Single mutations in a nanobody designed against a Desulfobacteraceae acyl-CoA thioesterase

The target was an acyl-CoA thioesterase from a Desulfobacteraceae bacterium.

Target sequence: MMQVIEKPLDLPGTRTVVLDRWHRCPVTVQVADTDYGGGVYHGTYFALYNQARDVFMEDLGVSYFSLMNQGMNLSVAELHTRYLKPVRYGENIQVLTRISWLRSRSMGVVQKMVSVLPDTEEEILKNQVEMNLVCTDTKIGAVPLPEKLVKAIQTYYGSDGIKTV

Starting nanobody, numbered sequentially rather than by an antibody scheme: QVQLVESGGGLVQAGGSLRLSCAASGFTGEIYILAWYRQAPGKEREWVAAIFPRLRELKYADSVKGRFTISRDNAKNTVYLQMNSLKPEDTAVYYCYVLSDSEYWGQGTQVTVSA

Folding the sequences together gives this model.
Amino acid sequence: MMQVIEKPLDLPGTRTVVLDRWHRCPVTVQVADTDYGGGVYHGTYFALYNQARDVFMEDLGVSYFSLMNQGMNLSVAELHTRYLKPVRYGENIQVLTRISWLRSRSMGVVQKMVSVLPDTEEEILKNQVEMNLVCTDTKIGAVPLPEKLVKAIQTYYGSDGIKTV
Amino acid sequence: QVQLVESGGGLVQAGGSLRLSCAASGFTGEIYILAWYRQAPGKEREWVAAIFPRLRELKYADSVKGRFTISRDNAKNTVYLQMNSLKPEDTAVYYCYVLSDSEYWGQGTQVTVSA
């Protein structure tokens, strides 16, 4: 039995990490997603993370498409990835997503990729990523996060939620 | 045409109860958030309670946890806020909020809690 040990993110500015509120997105690893070593290719991890983040945002009613239709984009300004254990074809993989902090024009996101053991339901941490997303307009650069987005996130996390800095 | 109509507000003594209703009609798209907000005089509008239908989750502000209950009657498209153990600081205009294809707000219903 393996425990997942989570460390708080150390991002610029003061943050309160919401440790107990993870959105879960099952993902399917295809044979084409693996290299000859049988593990998931590095670029595939980011694609799966993007998929899970899109699902989470859609579940909150603030989909990536809804932002793009307003001329806005959430661009990755910075990310840090840890490749802890390889993900293999046939594993029951879930991506966990949490917003870690909000600023006026940017937000922090933490995502983890876990394998869920079929018999015990124990989770094995395979990968994690910390990222800073900046809200951008295609012509202007950095712009404030849309109020609709901030409202949905703050409501979702409640009083235990994200501290604004 | 989307309409949100709140009812159930009024004057109540501290420790009392009220039940707010929000009749929602005219929605053709998916509803992502059903919520109650409130705004006291001179203060910013603040979130009180919410339902996330896709996530099957209910959320409450710390100031109301254990006292307020949000619920939904899908057959009637009505959202309720049961408010128990009311305090004078709960005095505010309460607004129904829905996020669907856009954001929608009701016109509000006054709740006044006397000491």
């Amino acid at each position: 039995m393996m425990q997942v040990i989570e460390k708080p993110l150390d991002l610029p500015g003061t943050r309160t990490v919401v440790l107990d509120r993870w959105h879960r997105c099952p993902v399917t690893v295809q044979v084409a997603d693996t290299d000859y070593g049988g593990g998931v290719y590095h670029g595939t991890y980011f694609a799966l993370y993007n998929q899970a983040r899109d699902v989470f945002m859609e579940d909150l009613g603030v989909s990536y498409f809804s932002l793009m239709n307003q001329g806005m984009n959430l661009s990755v300004a910075e990310l840090h990835t840890r490749y802890l254990k390889p993900v293999r074809y046939g594993e029951n993989i879930q991506v966990l997503t949490r917003i870690s902090w909000l600023r006026s024009r940017s937000m922090g996101v933490v995502q983890k990729m876990v394998s869920v053991l079929p018999d015990t339901e124990e989770e094995i941490l395979k990968n994690q990523v910390e990222m800073n997303l900046v809200c951008t307009d295609t012509k202007i650069g950095a712009v404030p996060l849309p109020e609709k987005l901030v409202k949905a996130i703050q409501t979702y996390y409640g009083s235990d939620g994200i501290k604004t800095v | 045409q989307v309409q949100l109509v709140e009812s159930g507000g009024g004057l109540v003594q501290a420790g009392g109860s009220l039940r707010l209703s929000c009749a929602a009609s005219g929605f053709t798209g998916e509803i992502y958030i059903l919520a109650w907000y409130r705004q006291a005089p001179g203060k910013e509008r603040e979130w009180v309670a919410a339902i996330f239908p896709r996530l099957r989750e209910l959320k409450y502000a710390d100031s109301v946890k254990g006292r307020f209950t949000i619920s939904r009657d899908n057959a009637k498209n009505t959202v309720y806020l049961q408010m128990n153990s009311l305090k004078p600081e709960d005095t505010a205009v309460y607004y129904c909020y829905v996020l669907s294809d856009s954001e929608y707000w009701g016109q509000g219903t006054q709740v006044t809690v006397s000491a």

All structures and binding outcomes below are computed predictions, and none was checked by experiment.

1. The first candidate changed L to F at position 55, in CDR2, and was predicted to impair binding severely. In the starting design, L55 lay against target residues D59 and Y156. With phenylalanine, the nanobody could no longer be placed reliably on the target. The larger, more rigid ring may have fitted that space poorly, although no dependable structure was available to show this. The starting design remained the current lead.

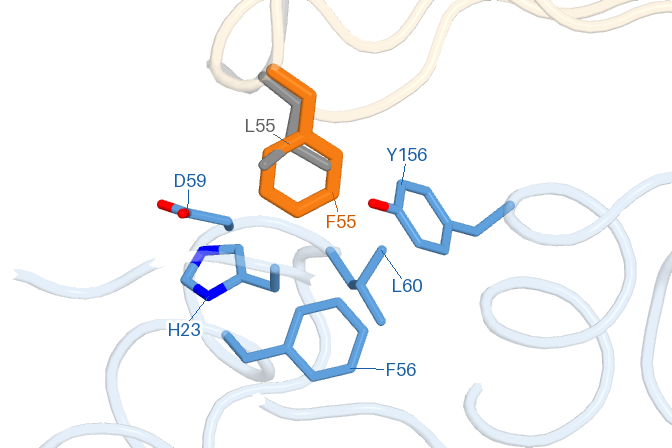
The L to F mutation at position 55, overlaid on the earlier design's pose near target D59, L60 and Y156, with the old side chain gray, the new one orange and target residues blue. Throughout, dashed lines are the polar contacts of just the one model drawn; a bond that most other predictions lack is treated as absent in the text.

2. Mutating Y to R at position 32, in CDR1, was predicted to impair binding sharply. Y32 had rested on target G61, a loop residue just past the end of a helix, and the arginine candidate had no well-defined binding position. Glycine leaves its backbone exposed, and a flat ring plausibly covered that surface better than a flexible, charged chain could. The mutation was dropped.

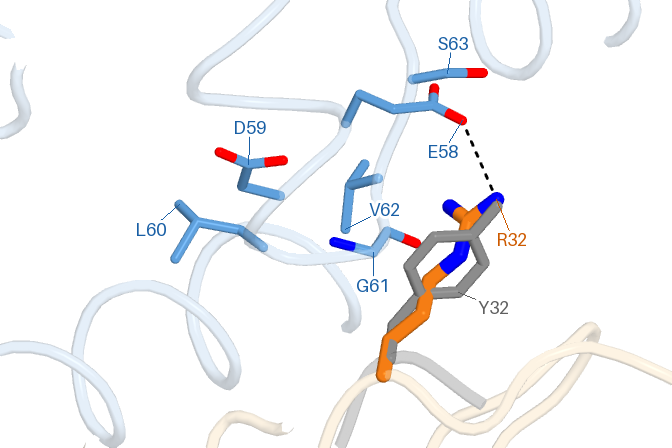
The Y to R mutation at position 32, with target E58, D59, L60 and G61.

3. The next candidate carried L to F at position 99, in CDR3, which was predicted to impair binding greatly. L99 had contacted target G61 and K148, bridging separate stretches of the target chain. With F99, the model gave no trustworthy arrangement of the complex. One possible reading was that this spot had too little room for an aromatic ring. The current lead was unchanged.

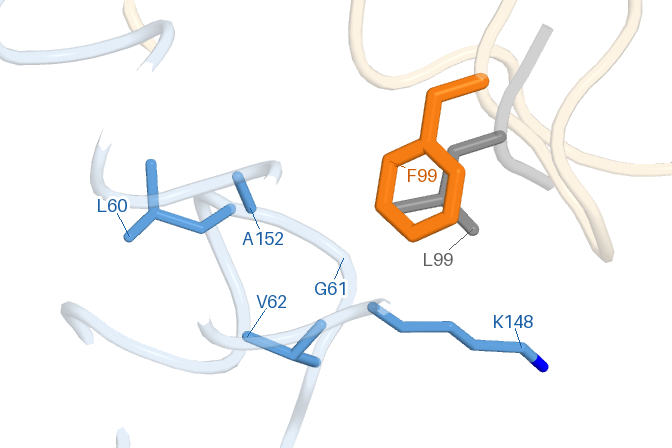
The L to F mutation at position 99, with target G61, K148 and A152.

4. Changing L to S at position 99 was predicted to improve binding. The serine gave up the leucine's contact with target G61 and only grazed K148. The neighbouring nanobody residue S100, however, gained a backbone hydrogen bond to K148, while framework Y37 lost its hydrogen bond to target T155. Taken with the phenylalanine result, this suggested that less bulk at position 99 let CDR3 settle more comfortably against the target. This candidate became the current lead.

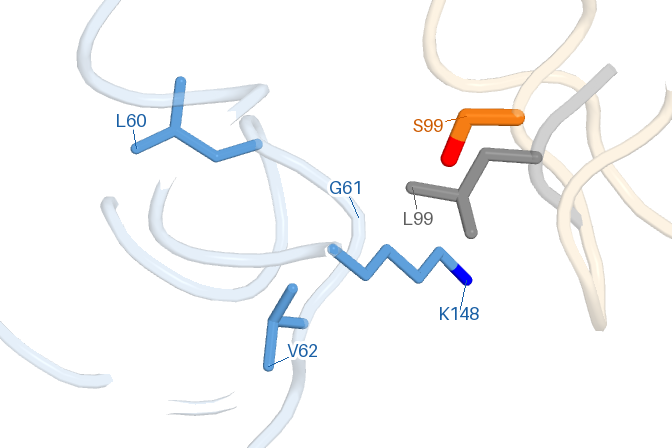
The L to S mutation at position 99, with target G61 and K148.

5. With Y to F at position 32, predicted binding stayed about the same. The phenylalanine lay on target G61 as the tyrosine had, although the nanobody shifted on the target. The two residues differ only by a hydroxyl group, so the ring appeared to be the useful part of this side chain. The current lead kept Y32.

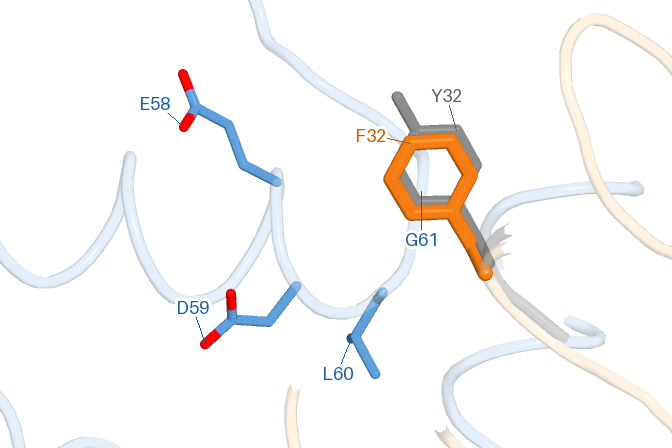
The Y to F mutation at position 32, with target L60 and G61.

6. A candidate with F to L at position 52, in CDR2, was predicted to improve binding greatly. F52 had contacted target L60, T155 and Y156, whereas the leucine retained only T155. Other nanobody residues made new contacts: Y32 reached target L60, I33 reached T155, and framework W47 left T155 and picked up S159. Nanobody E57 lost both its hydrogen bond and its packing with target Y156. The smaller hydrophobic side chain may have allowed CDR1 to sit closer and take over surface that the ring had occupied. This candidate, carrying S99 and L52, became the current lead.

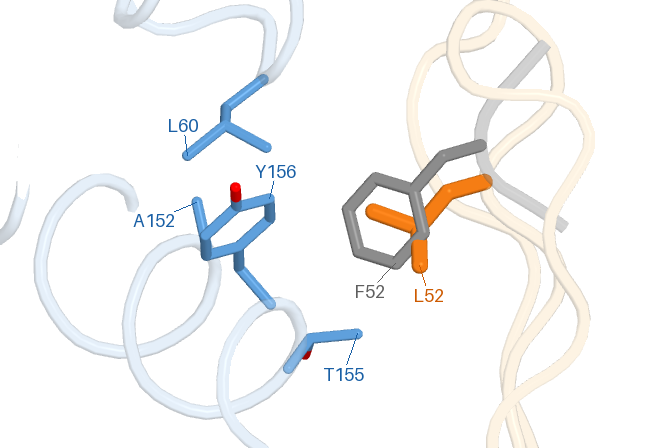
The F to L mutation at position 52, with target L60, T155 and Y156.

7. A large impairment of binding was predicted for R to Y at position 54, in CDR2. In the current lead, R54 formed salt bridges with target E58 and D59 and also lay against D59. The tyrosine candidate could not be positioned on the target with any certainty. Tyrosine can donate a hydrogen bond but has no positive charge, so the loss of charge pairing at this acidic end of the helix was a likely cause. R54 was retained.

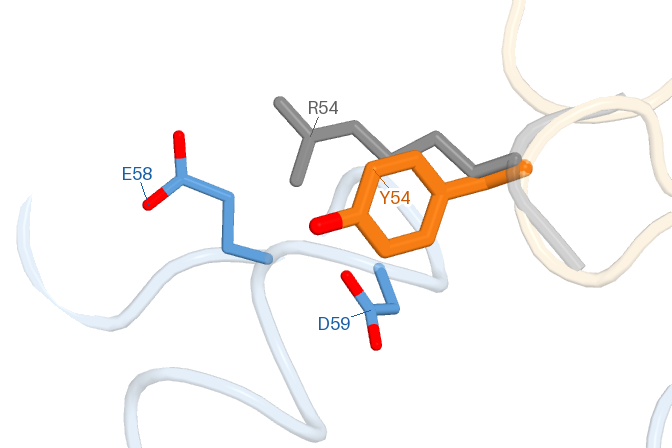
The R to Y mutation at position 54, overlaid on the earlier design's pose near target E58 and D59.

8. Replacing S with K at position 102, in CDR3, left predicted binding essentially unchanged. The serine had made only glancing contact with target K148, and the lysine did the same. Adding a positive charge near a target lysine might have been costly, but a flexible side chain at the edge of an interface can probably turn toward solvent. The mutation was not carried forward.

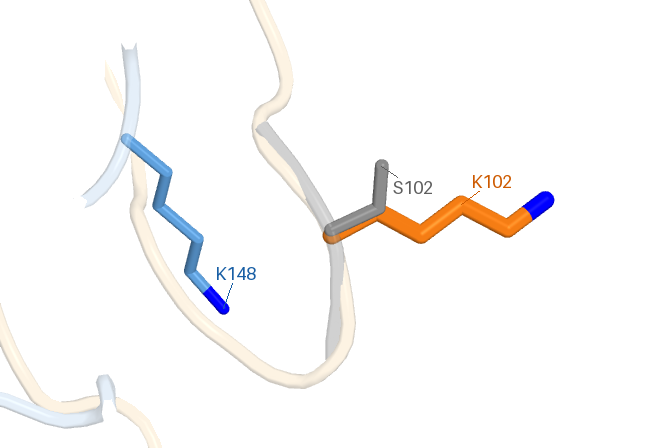
The S to K mutation at position 102, with target K148.

9. The mutation of Y to P at position 32 was predicted to impair binding substantially. Proline still contacted target L60 and G61, as the tyrosine did, but changes appeared nearby. Nanobody I33 lost target T155, and R54 lost its salt bridge to D59 while gaining a hydrogen bond to the backbone of E58. Proline restricts the backbone and lacks a broad aromatic face, and either property could have unsettled the neighbouring contacts. The current lead stood.

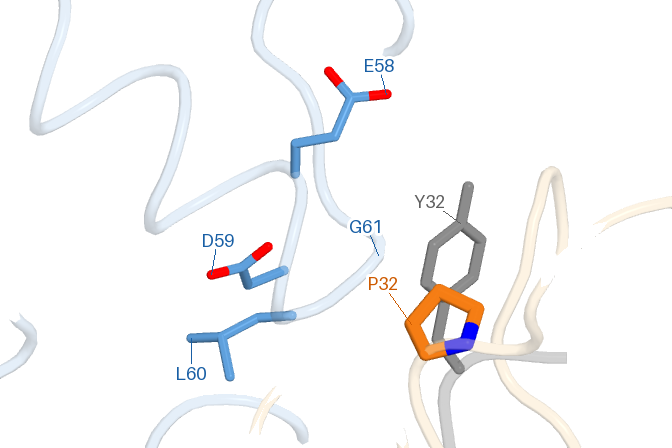
The Y to P mutation at position 32, with target D59, L60 and G61.

10. Y to R at position 32, this time made in the current lead with L52 and S99, was again predicted to impair binding severely. The arginine formed a salt bridge with target E58 and stayed on G61, but it lost the tyrosine's contact with L60. Nanobody I33 also lost target T155, which W47 now touched. The new charge pair, probably exposed to water, did not appear to repay the lost nonpolar packing. Of the replacements tried at position 32, only the aromatic one was tolerated, and Y32 was kept.

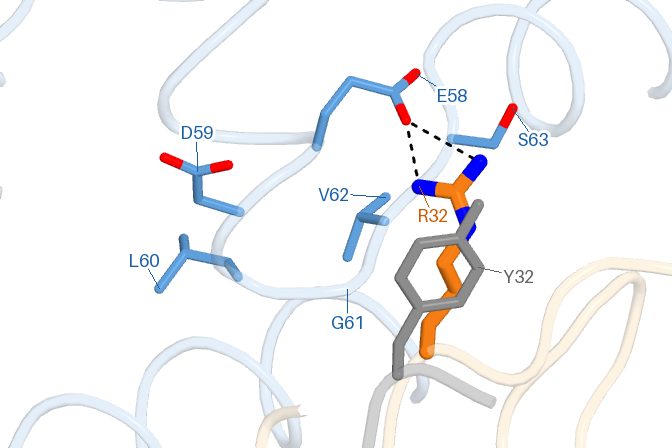
The Y to R mutation at position 32, with target E58, L60 and G61.

11. For S to A at position 99, the prediction was impaired binding, though less drastically than with the proline or arginine at position 32. Alanine brushed target K148 just as serine had, so the contacts did not explain the difference. Small size alone was evidently not the whole benefit of serine. Its hydroxyl may have supported the shape of CDR3 or suited a partly solvated site. S99 stayed in the current lead.

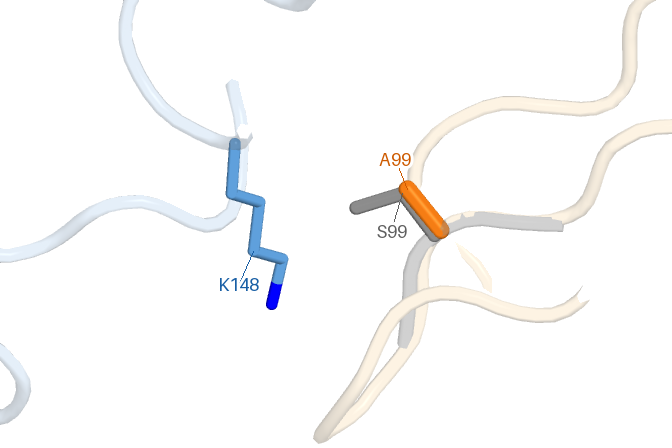
The S to A mutation at position 99, with target K148.

12. Binding was predicted to be heavily impaired by L to S at position 55. The leucine had lain against target D59 and Y156, whereas the serine made no consistent contact with the target. A short polar side chain presumably could not fill the space beside the Y156 ring. Since the larger phenylalanine had also fared badly in the starting design, the site appeared to favor a nonpolar side chain of about leucine's size and shape. L55 was retained.

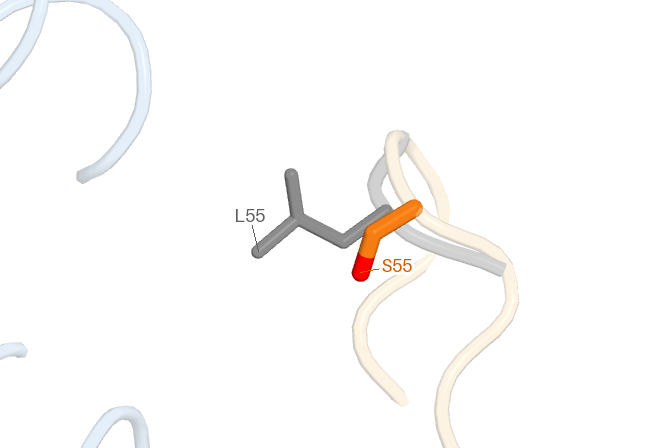
The L to S mutation at position 55, with the old nanobody overlaid on the new pose and no target residue near enough to be drawn.

13. Another candidate changed I to P at position 33, in CDR1, and was predicted to impair binding by a wide margin. I33 had rested on A152 and T155, which lie on the same face of a target helix. The proline left that helix and contacted target G61 instead. Nanobody Y32 lost both L60 and G61, and W47 lost target G158 while gaining T155. The proline seemed both to remove the isoleucine's packing and to displace the adjacent aromatic residue. The current lead did not change.

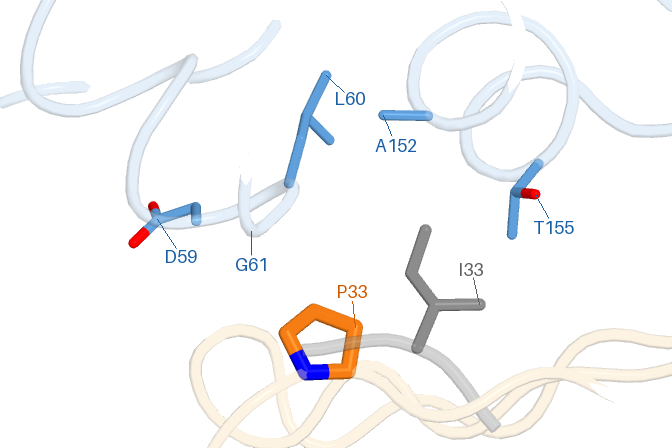
The I to P mutation at position 33, with target G61, A152 and T155.

14. Substituting I with T at position 33 was predicted to impair binding strongly. The threonine lost target A152 and T155 and found no stable partner, while nanobody W47 again gained T155. Threonine keeps isoleucine's branching next to the backbone but is shorter and more polar. Together with the proline result, this suggested that the position needed enough nonpolar reach to meet the helix. I33 was kept.

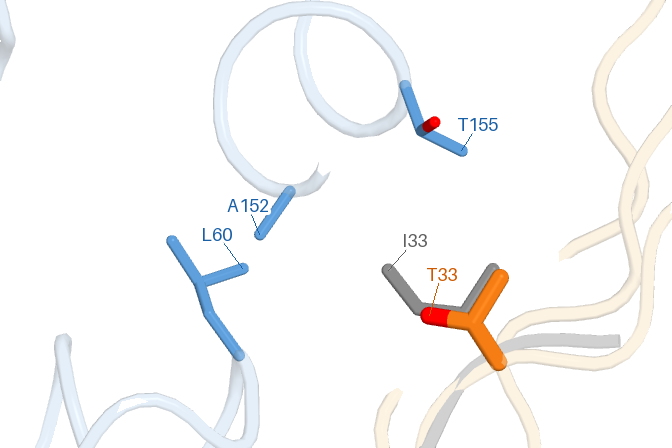
The I to T mutation at position 33, with target A152 and T155.

15. Shortening E to D at position 103, in CDR3, was predicted to impair binding greatly. Like the glutamate, the aspartate contacted target K148 and formed a salt bridge with K151. The only contact lost was a distant salt bridge between framework K65 and target D160. The shorter side chain may have tilted the nanobody in keeping its hold on K151, but the local contacts did not account for so large an effect. The mutation was not adopted.

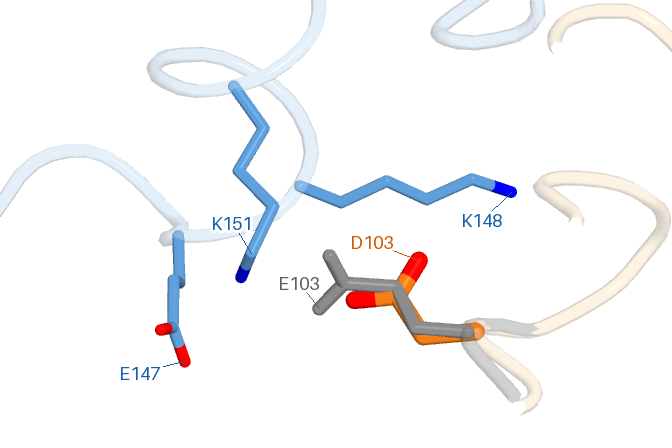
The E to D mutation at position 103, with target K148 and K151.

The best design overall was candidate 6, which combined L to S at position 99 with F to L at position 52. Its interface was modelled with confidence, and its predicted binding was greatly improved over that of the starting nanobody.

Final sequence: QVQLVESGGGLVQAGGSLRLSCAASGFTGEIYILAWYRQAPGKEREWVAAILPRLRELKYADSVKGRFTISRDNAKNTVYLQMNSLKPEDTAVYYCYVSSDSEYWGQGTQVTVSA

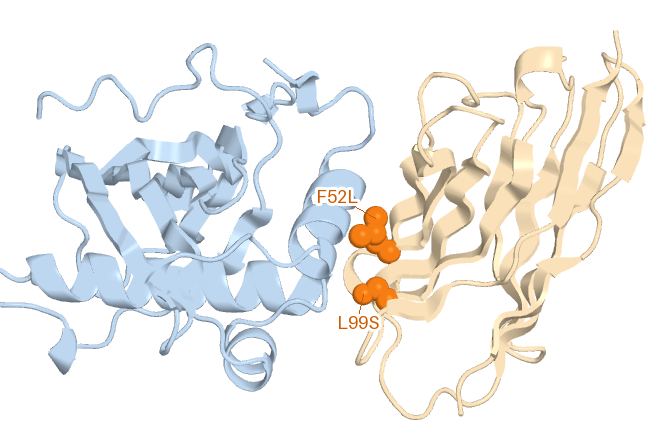
The whole final complex, with the target pale blue, the nanobody pale orange and the side chains that differ from the start as orange spheres.

The predictions favored a binder that covered two neighbouring target helices, around E58 to L60 and K148 to Y157, with closely fitted nonpolar side chains. On the nanobody, this meant an aromatic ring at position 32 over target L60 and G61, isoleucine at 33 against A152 and T155, and leucine at 55 against D59 and Y156. Leucine was preferred to phenylalanine at 52, beside target T155, and serine was the best residue tried at 99, near K148. Position 102 accepted either serine or lysine.

Charge pairs flanked this core, with arginine favored at nanobody position 54 for target E58 and D59, and glutamate at 103 for K151. The final model also paired nanobody E57 with target R21 and K65 with D160, and placed W47 on target G158 and S159 and both Y97 and W105 on K151, although none of these positions was mutated. The predictions argued against phenylalanine at 52, 55 or 99, proline at 32 or 33, and short polar residues at 33 or 55. They also disfavored trading the ring at 32 for a salt bridge, removing the charge at 54, or shortening the acidic side chain at 103.